The starting design is an 80-residue helical minibinder, modelled with its second and third helices lying against a helix of the target, a GrpB family protein from Bacteroidota. Every structure and outcome here is a model's prediction, not a lab result.

Target sequence: MLIQPYKKSWKDDFTSISSILKEALVGFKISIEHIGSTSIPDLAAKPIIDIDIAYYLPDDFEKIKSGLEKIGYHHNGNQGIPDREVFKRNSTTNKYKVLDSISHHLYVCPAHSEELQKHILFRDHLLKNEAARIQYQIMKFEIAEEANQDRKKYAQLKEVKTRAFINTSIKNEK

Starting binder: MDAMLRFFEALMRALRRRGKQEAYDEAERIKRKYANGEGSLNLYRLVFELFQQFDPGMFDADFELMRAYNDAIEAVRRAQ

From helix 3, binder residues L43, L46, V47, L50, F51 and F54 cover a hydrophobic stripe formed by the target's I134, I138 and F141. Helix 2 adds I30 against target I138, while its R29 and K33 both form salt bridges with target E142. In the loop between these helices, binder S40 hydrogen-bonds to target E145. Each design below is a single mutation of the best one so far, the incumbent, and is compared with it.

The model's verdict on F54H is greatly impaired binding. In the starting design, this helix 3 phenylalanine rests against target E130 and I134, whereas with histidine the binder has no reliable placement. Histidine keeps a ring but is smaller and much more polar, so it probably makes a poor cover for the isoleucine.

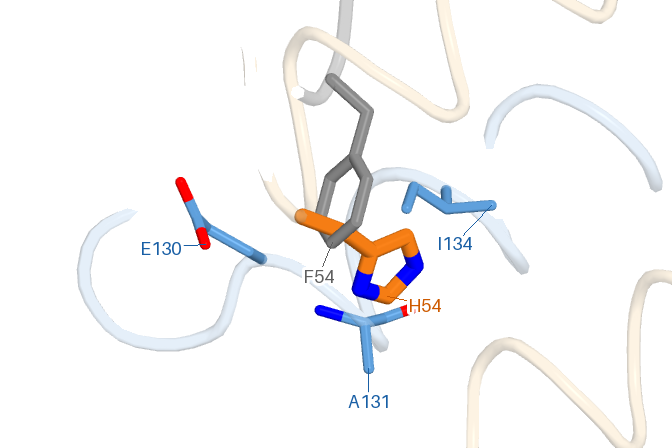
F54H overlaid on the earlier pose near target E130, A131 and I134, with the old side chain gray, the new one orange and target residues blue. These views use one predicted model apiece and draw its polar contacts as dashes; the text follows the consensus of the predictions, so the two can differ.

Against the target, the K33H variant is predicted to perform far worse than the incumbent. The helix 2 lysine lies along target E142 and pairs with its charge. Histidine is shorter, stiffer and mostly neutral, but the model cannot place this variant with confidence, so it is unclear whether the trouble is losing the lysine or introducing the ring.

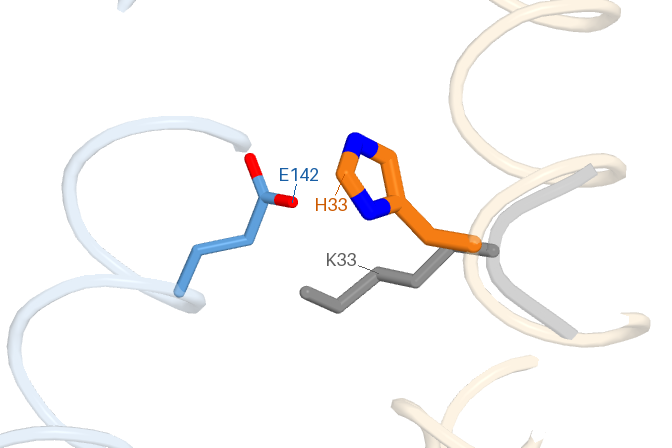
K33H superimposed on the earlier pose, beside target E142.

The binder with A23L is expected to outbind the incumbent, and the mutation is carried forward. Alanine at this helix 2 position makes no consistent contact, while leucine reaches target A131 and I134. The likely benefit is that a longer nonpolar side chain buries more surface at one end of the hydrophobic stripe.

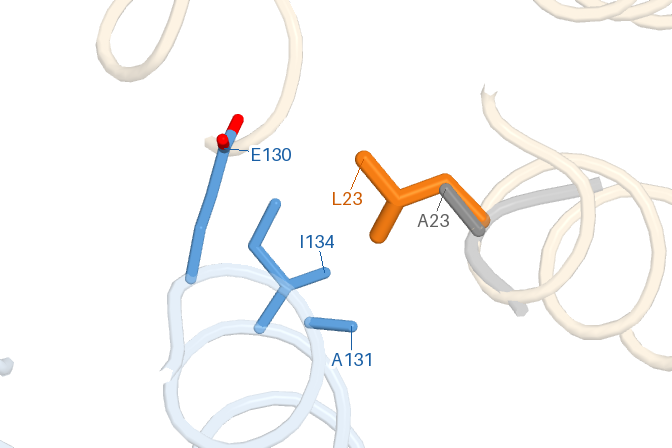
A23L with target E130, A131 and I134.

For L50F, the model returns much weaker binding than for the A23L incumbent. The leucine sits on helix 3 in the middle of the interface, surrounded by target I134, Q137, I138 and F141. With phenylalanine, no convincing docked arrangement emerges. Both residues are hydrophobic, which points to shape: a large, rigid ring may not fit between the helices.

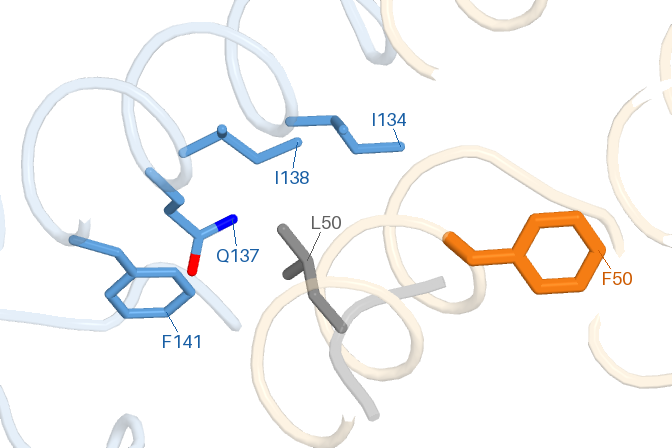
L50F laid onto the earlier pose among target I134, Q137, I138 and F141.

The N42D variant performs about on par with the incumbent in the prediction and is not kept. Binder N42, on helix 3, only grazes target M1 in the incumbent, and aspartate has no lasting contact. So marginal an interaction apparently contributes little, and a negative charge seems tolerable here.

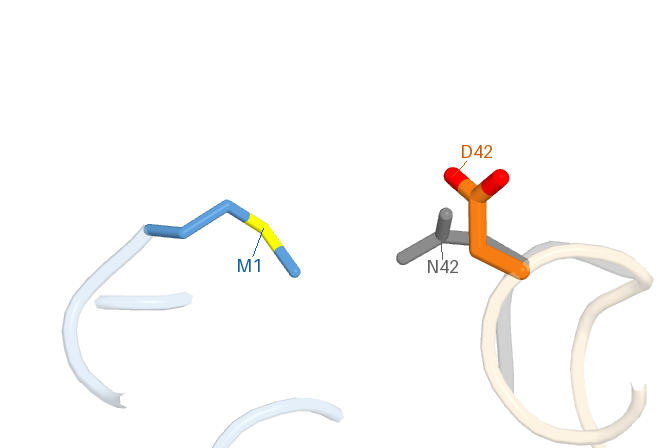
N42D on the binder, shown with target M1.

With R29E, the binder is predicted to underperform the incumbent by a wide margin. The helix 2 arginine forms a salt bridge with target E142, and the glutamate variant has no dependable pose. Repulsion is a plausible cause, since the mutation puts an acid opposite E142, which already has binder E26 nearby.

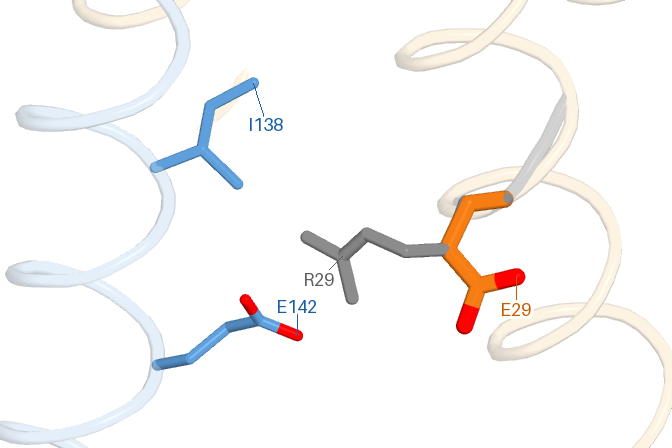
R29E overlaid on the earlier pose, with target I138 and E142.

Modelled binding for G39S is severely impaired. This loop glycine only brushes target E145, and the serine variant cannot be confidently docked. That faint contact does not explain so large a loss. Glycine may allow a backbone turn that positions binder S40 for its hydrogen bonds, or there may simply be no room for a side chain.

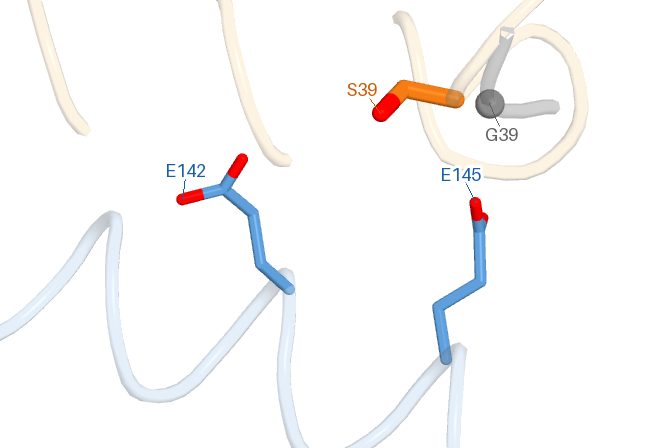
G39S superimposed on the earlier pose near target E142 and E145.

Against the target, the D55L variant is computed to do better than the incumbent, which now becomes A23L+D55L. The aspartate, in the loop after helix 3, has no stable contact, whereas leucine settles against target E130 and I134. This plausibly adds nonpolar burial while removing an acid from the vicinity of E130.

The surroundings adjust too. Binder Q53 gains a hydrogen bond to the backbone of target D42, and binder F54 trades its contact with target E130 for one with Q137. Binder K33 stops packing against target E142 but keeps the salt bridge.

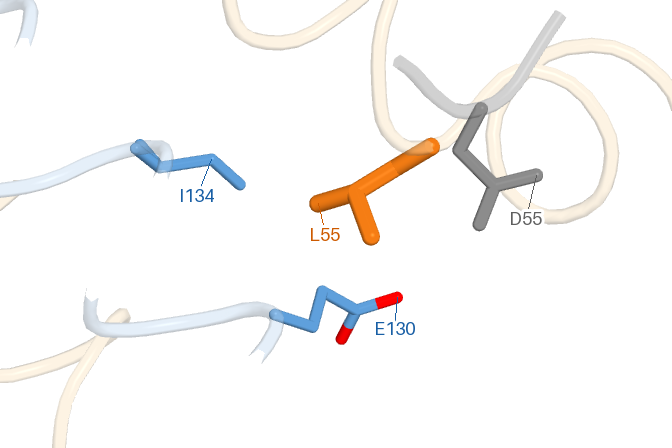
D55L with target E130 and I134.

The binder with L50T is predicted to outbind the incumbent, so A23L+D55L+L50T goes forward. Threonine gives up leucine's contact with target F141, stays against I134, Q137 and I138, and adds a hydrogen bond to Q137. Binder Q53 now also hydrogen-bonds to that glutamine. Meanwhile, binder F54 leaves target Q137 and picks up target L43, and binder E26 loses touch with target I138.

Taken with L50F, this suggests that the site suits a compact side chain. Threonine offers a methyl group for the isoleucines and a hydroxyl for the glutamine's amide, and a polar group can pay its way inside an interface when it has a partner.

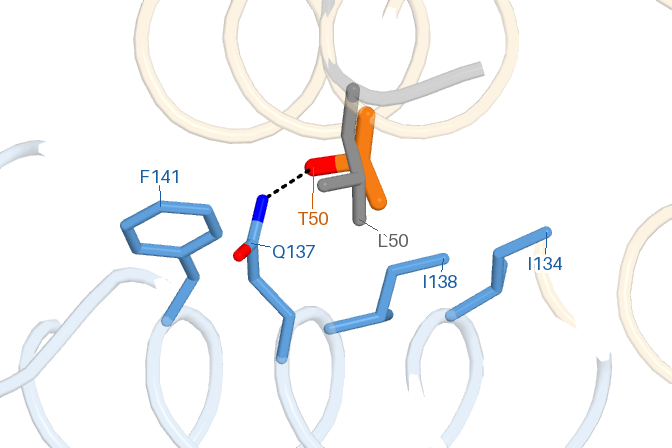
L50T among target I134, Q137, I138 and F141.

The model reports essentially unaltered binding for L46I, and the incumbent stays. Leucine and isoleucine at this helix 3 position both lie against target F141. They have the same size and similar hydrophobicity, and the contact seems indifferent to where the side chain branches.

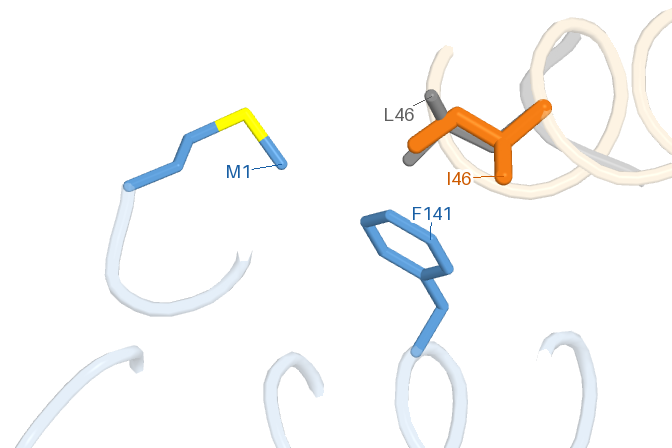
L46I shown with target M1 and F141.

The E26W variant comes out roughly level with the incumbent in the model and is not adopted. The helix 2 glutamate touches target Q135 and sits near the like charge of E142. Tryptophan removes that charge and spreads across target Q135, I138 and M139. These contacts look favorable and do not explain the flat result, a reminder that covering more surface need not improve a design.

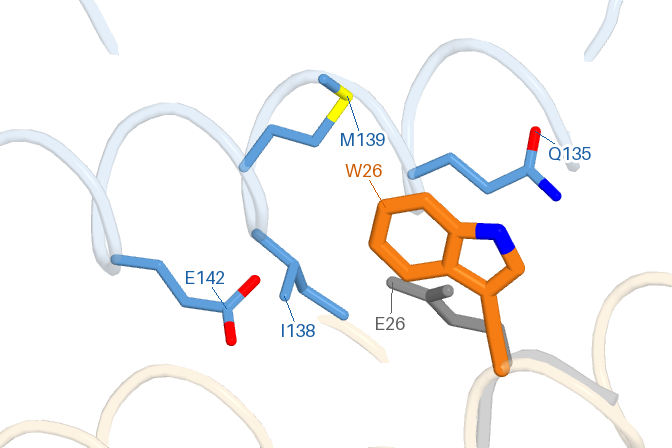
E26W beside target Q135, I138, M139 and E142.

With R29N, the binder is expected to roughly match the incumbent, so arginine is retained. Asparagine loses the salt bridge to target E142 and finds no regular partner, while binder E26 is no longer close to that acid. Although R29E comes from an earlier incumbent, the comparison suggests that this salt bridge is dispensable and that the damage comes from reversing the charge.

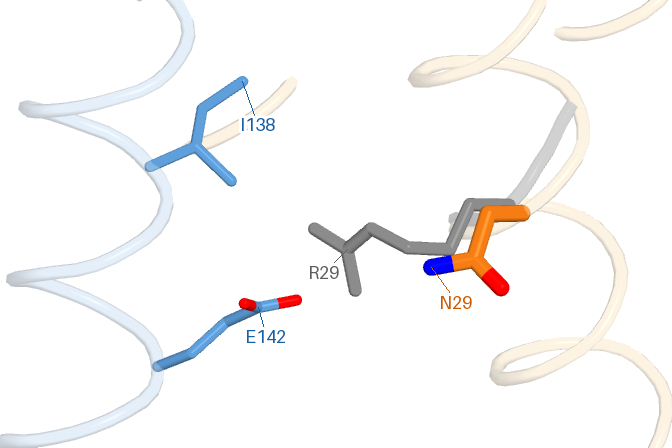
R29N with target I138 and E142.

Predicted binding for F54M is about unchanged, and phenylalanine stays. In the incumbent, the ring contacts target D42, L43, R133 and I134. Methionine keeps all but D42 and adds target Q137, though binder Q53 loses its hydrogen bond to that glutamine. Set beside the earlier F54H, this implies that a sizeable nonpolar side chain matters more than a ring.

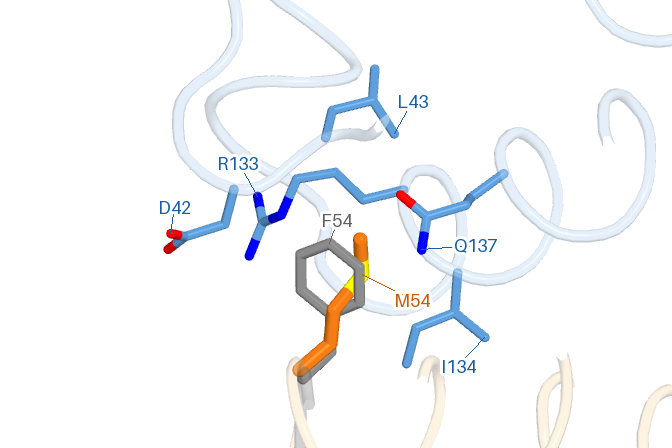
F54M among target D42, L43, R133, I134 and Q137.

Against the target, the K20H variant is modelled as comparable to the incumbent and is left aside. The loop lysine forms a salt bridge with target E130, while histidine makes no persistent contact. Binder E26 also slips away from target Q135. An ion pair at the rim probably earns little because water competes for both charges.

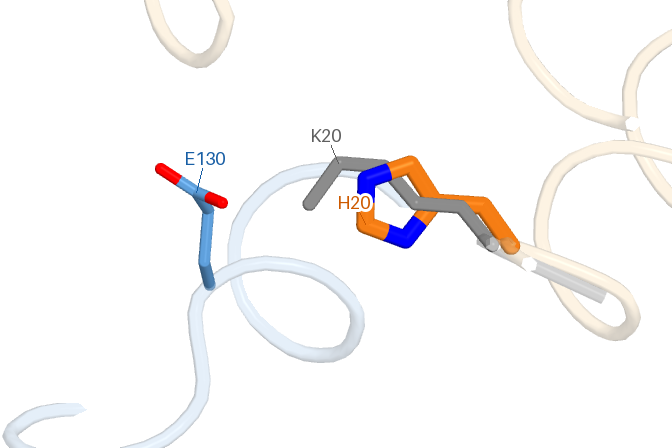
K20H shown with target E130.

The binder with I30Q about equals the incumbent in predicted binding and does not replace it. This helix 2 position swaps nonpolar contact with target I138 for a hydrogen bond to target E142. Binder E26 shifts from target Q135 onto I138, so the gains and losses may roughly cancel.

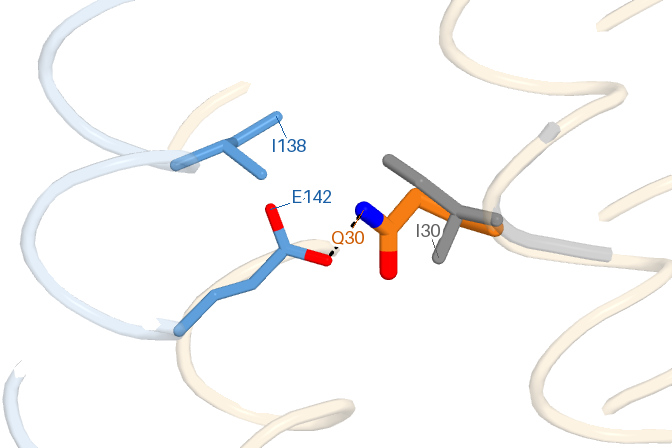
I30Q beside target I138 and E142.

For K33Q, computed binding shows little change, and lysine is kept. The salt bridge with target E142 gives way to a glancing contact. Lost charge alone is therefore an unlikely explanation for K33H. Histidine's shape or lower helix propensity could be responsible, or the present incumbent may absorb the loss better than the starting design does.

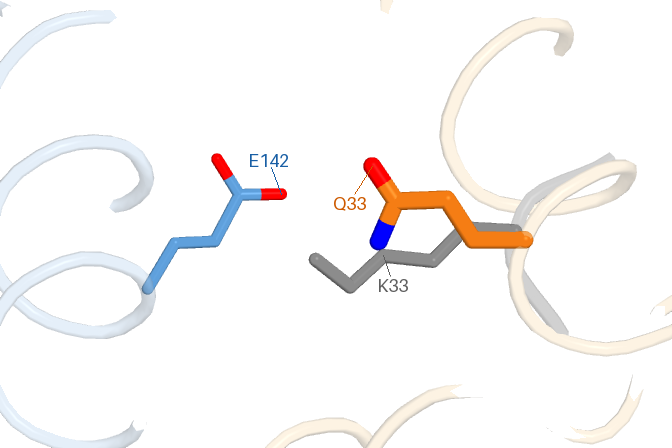
K33Q with target E142.

The L55K variant is predicted to fare far worse than the incumbent and is dropped. Leucine lies against target E130 and I134, but lysine only skims E130 despite their opposite charges. Binder K20 loses its salt bridge to that glutamate, and binder Q53 loses its hydrogen bonds to target Q137 and the D42 backbone. With both aspartate and lysine trailing leucine, nonpolar packing at this position seems to steady the whole end of the interface.

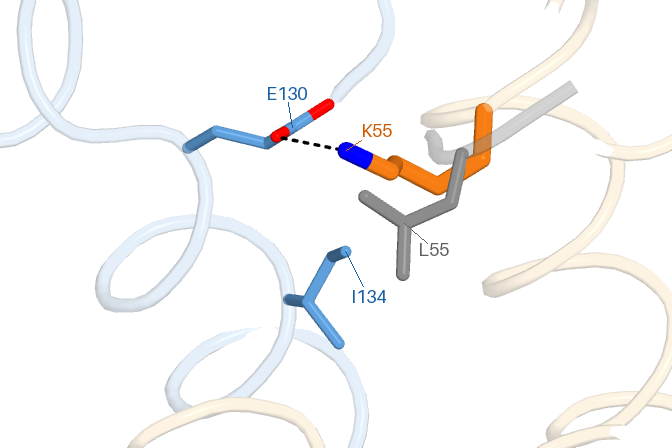
L55K near target E130 and I134.

The best design overall is A23L+L50T+D55L, which has a confidently modelled interface and is predicted to bind far better than the start.

Final binder: MDAMLRFFEALMRALRRRGKQELYDEAERIKRKYANGEGSLNLYRLVFETFQQFLPGMFDADFELMRAYNDAIEAVRRAQ

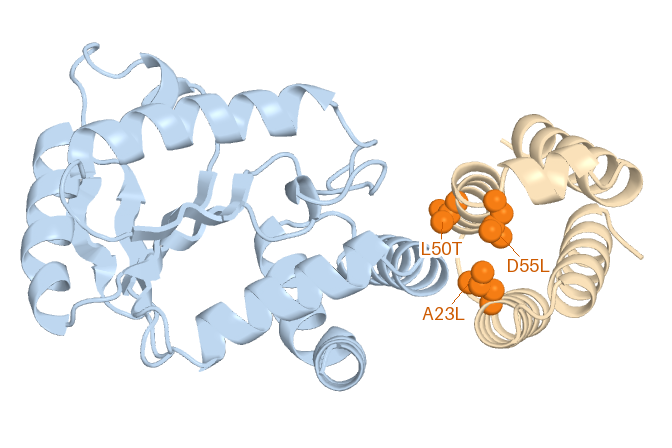
The whole final complex, with the target pale blue, the binder pale orange and the side chains of A23L, L50T and D55L as orange spheres.

What the predictions favor against this target is continuous nonpolar cover over its I134, I138 and F141. Binder L43, L46, V47 and F51 supply much of it, although among these only L46 is varied here, with isoleucine serving about as well. Around target I134, the preference is for leucine at binder positions 23 and 55 and a large hydrophobe, phenylalanine or methionine, at 54. Position 50 does best with threonine, which combines compact packing with a hydrogen bond to target Q137. Binder Q53 and S40 provide hydrogen bonds toward opposite ends of the site.

The flanking positions look more forgiving. In the best design, the salt bridges from binder K20, R29 and K33 can each be given up singly at little predicted cost, and neither tryptophan at 26 nor glutamine at 30 makes much difference. The predictions argue against an acid at 29 facing target E142, a bulky ring at 50, a charged residue at 55, histidine at 33 or 54, and serine in place of the loop glycine at 39.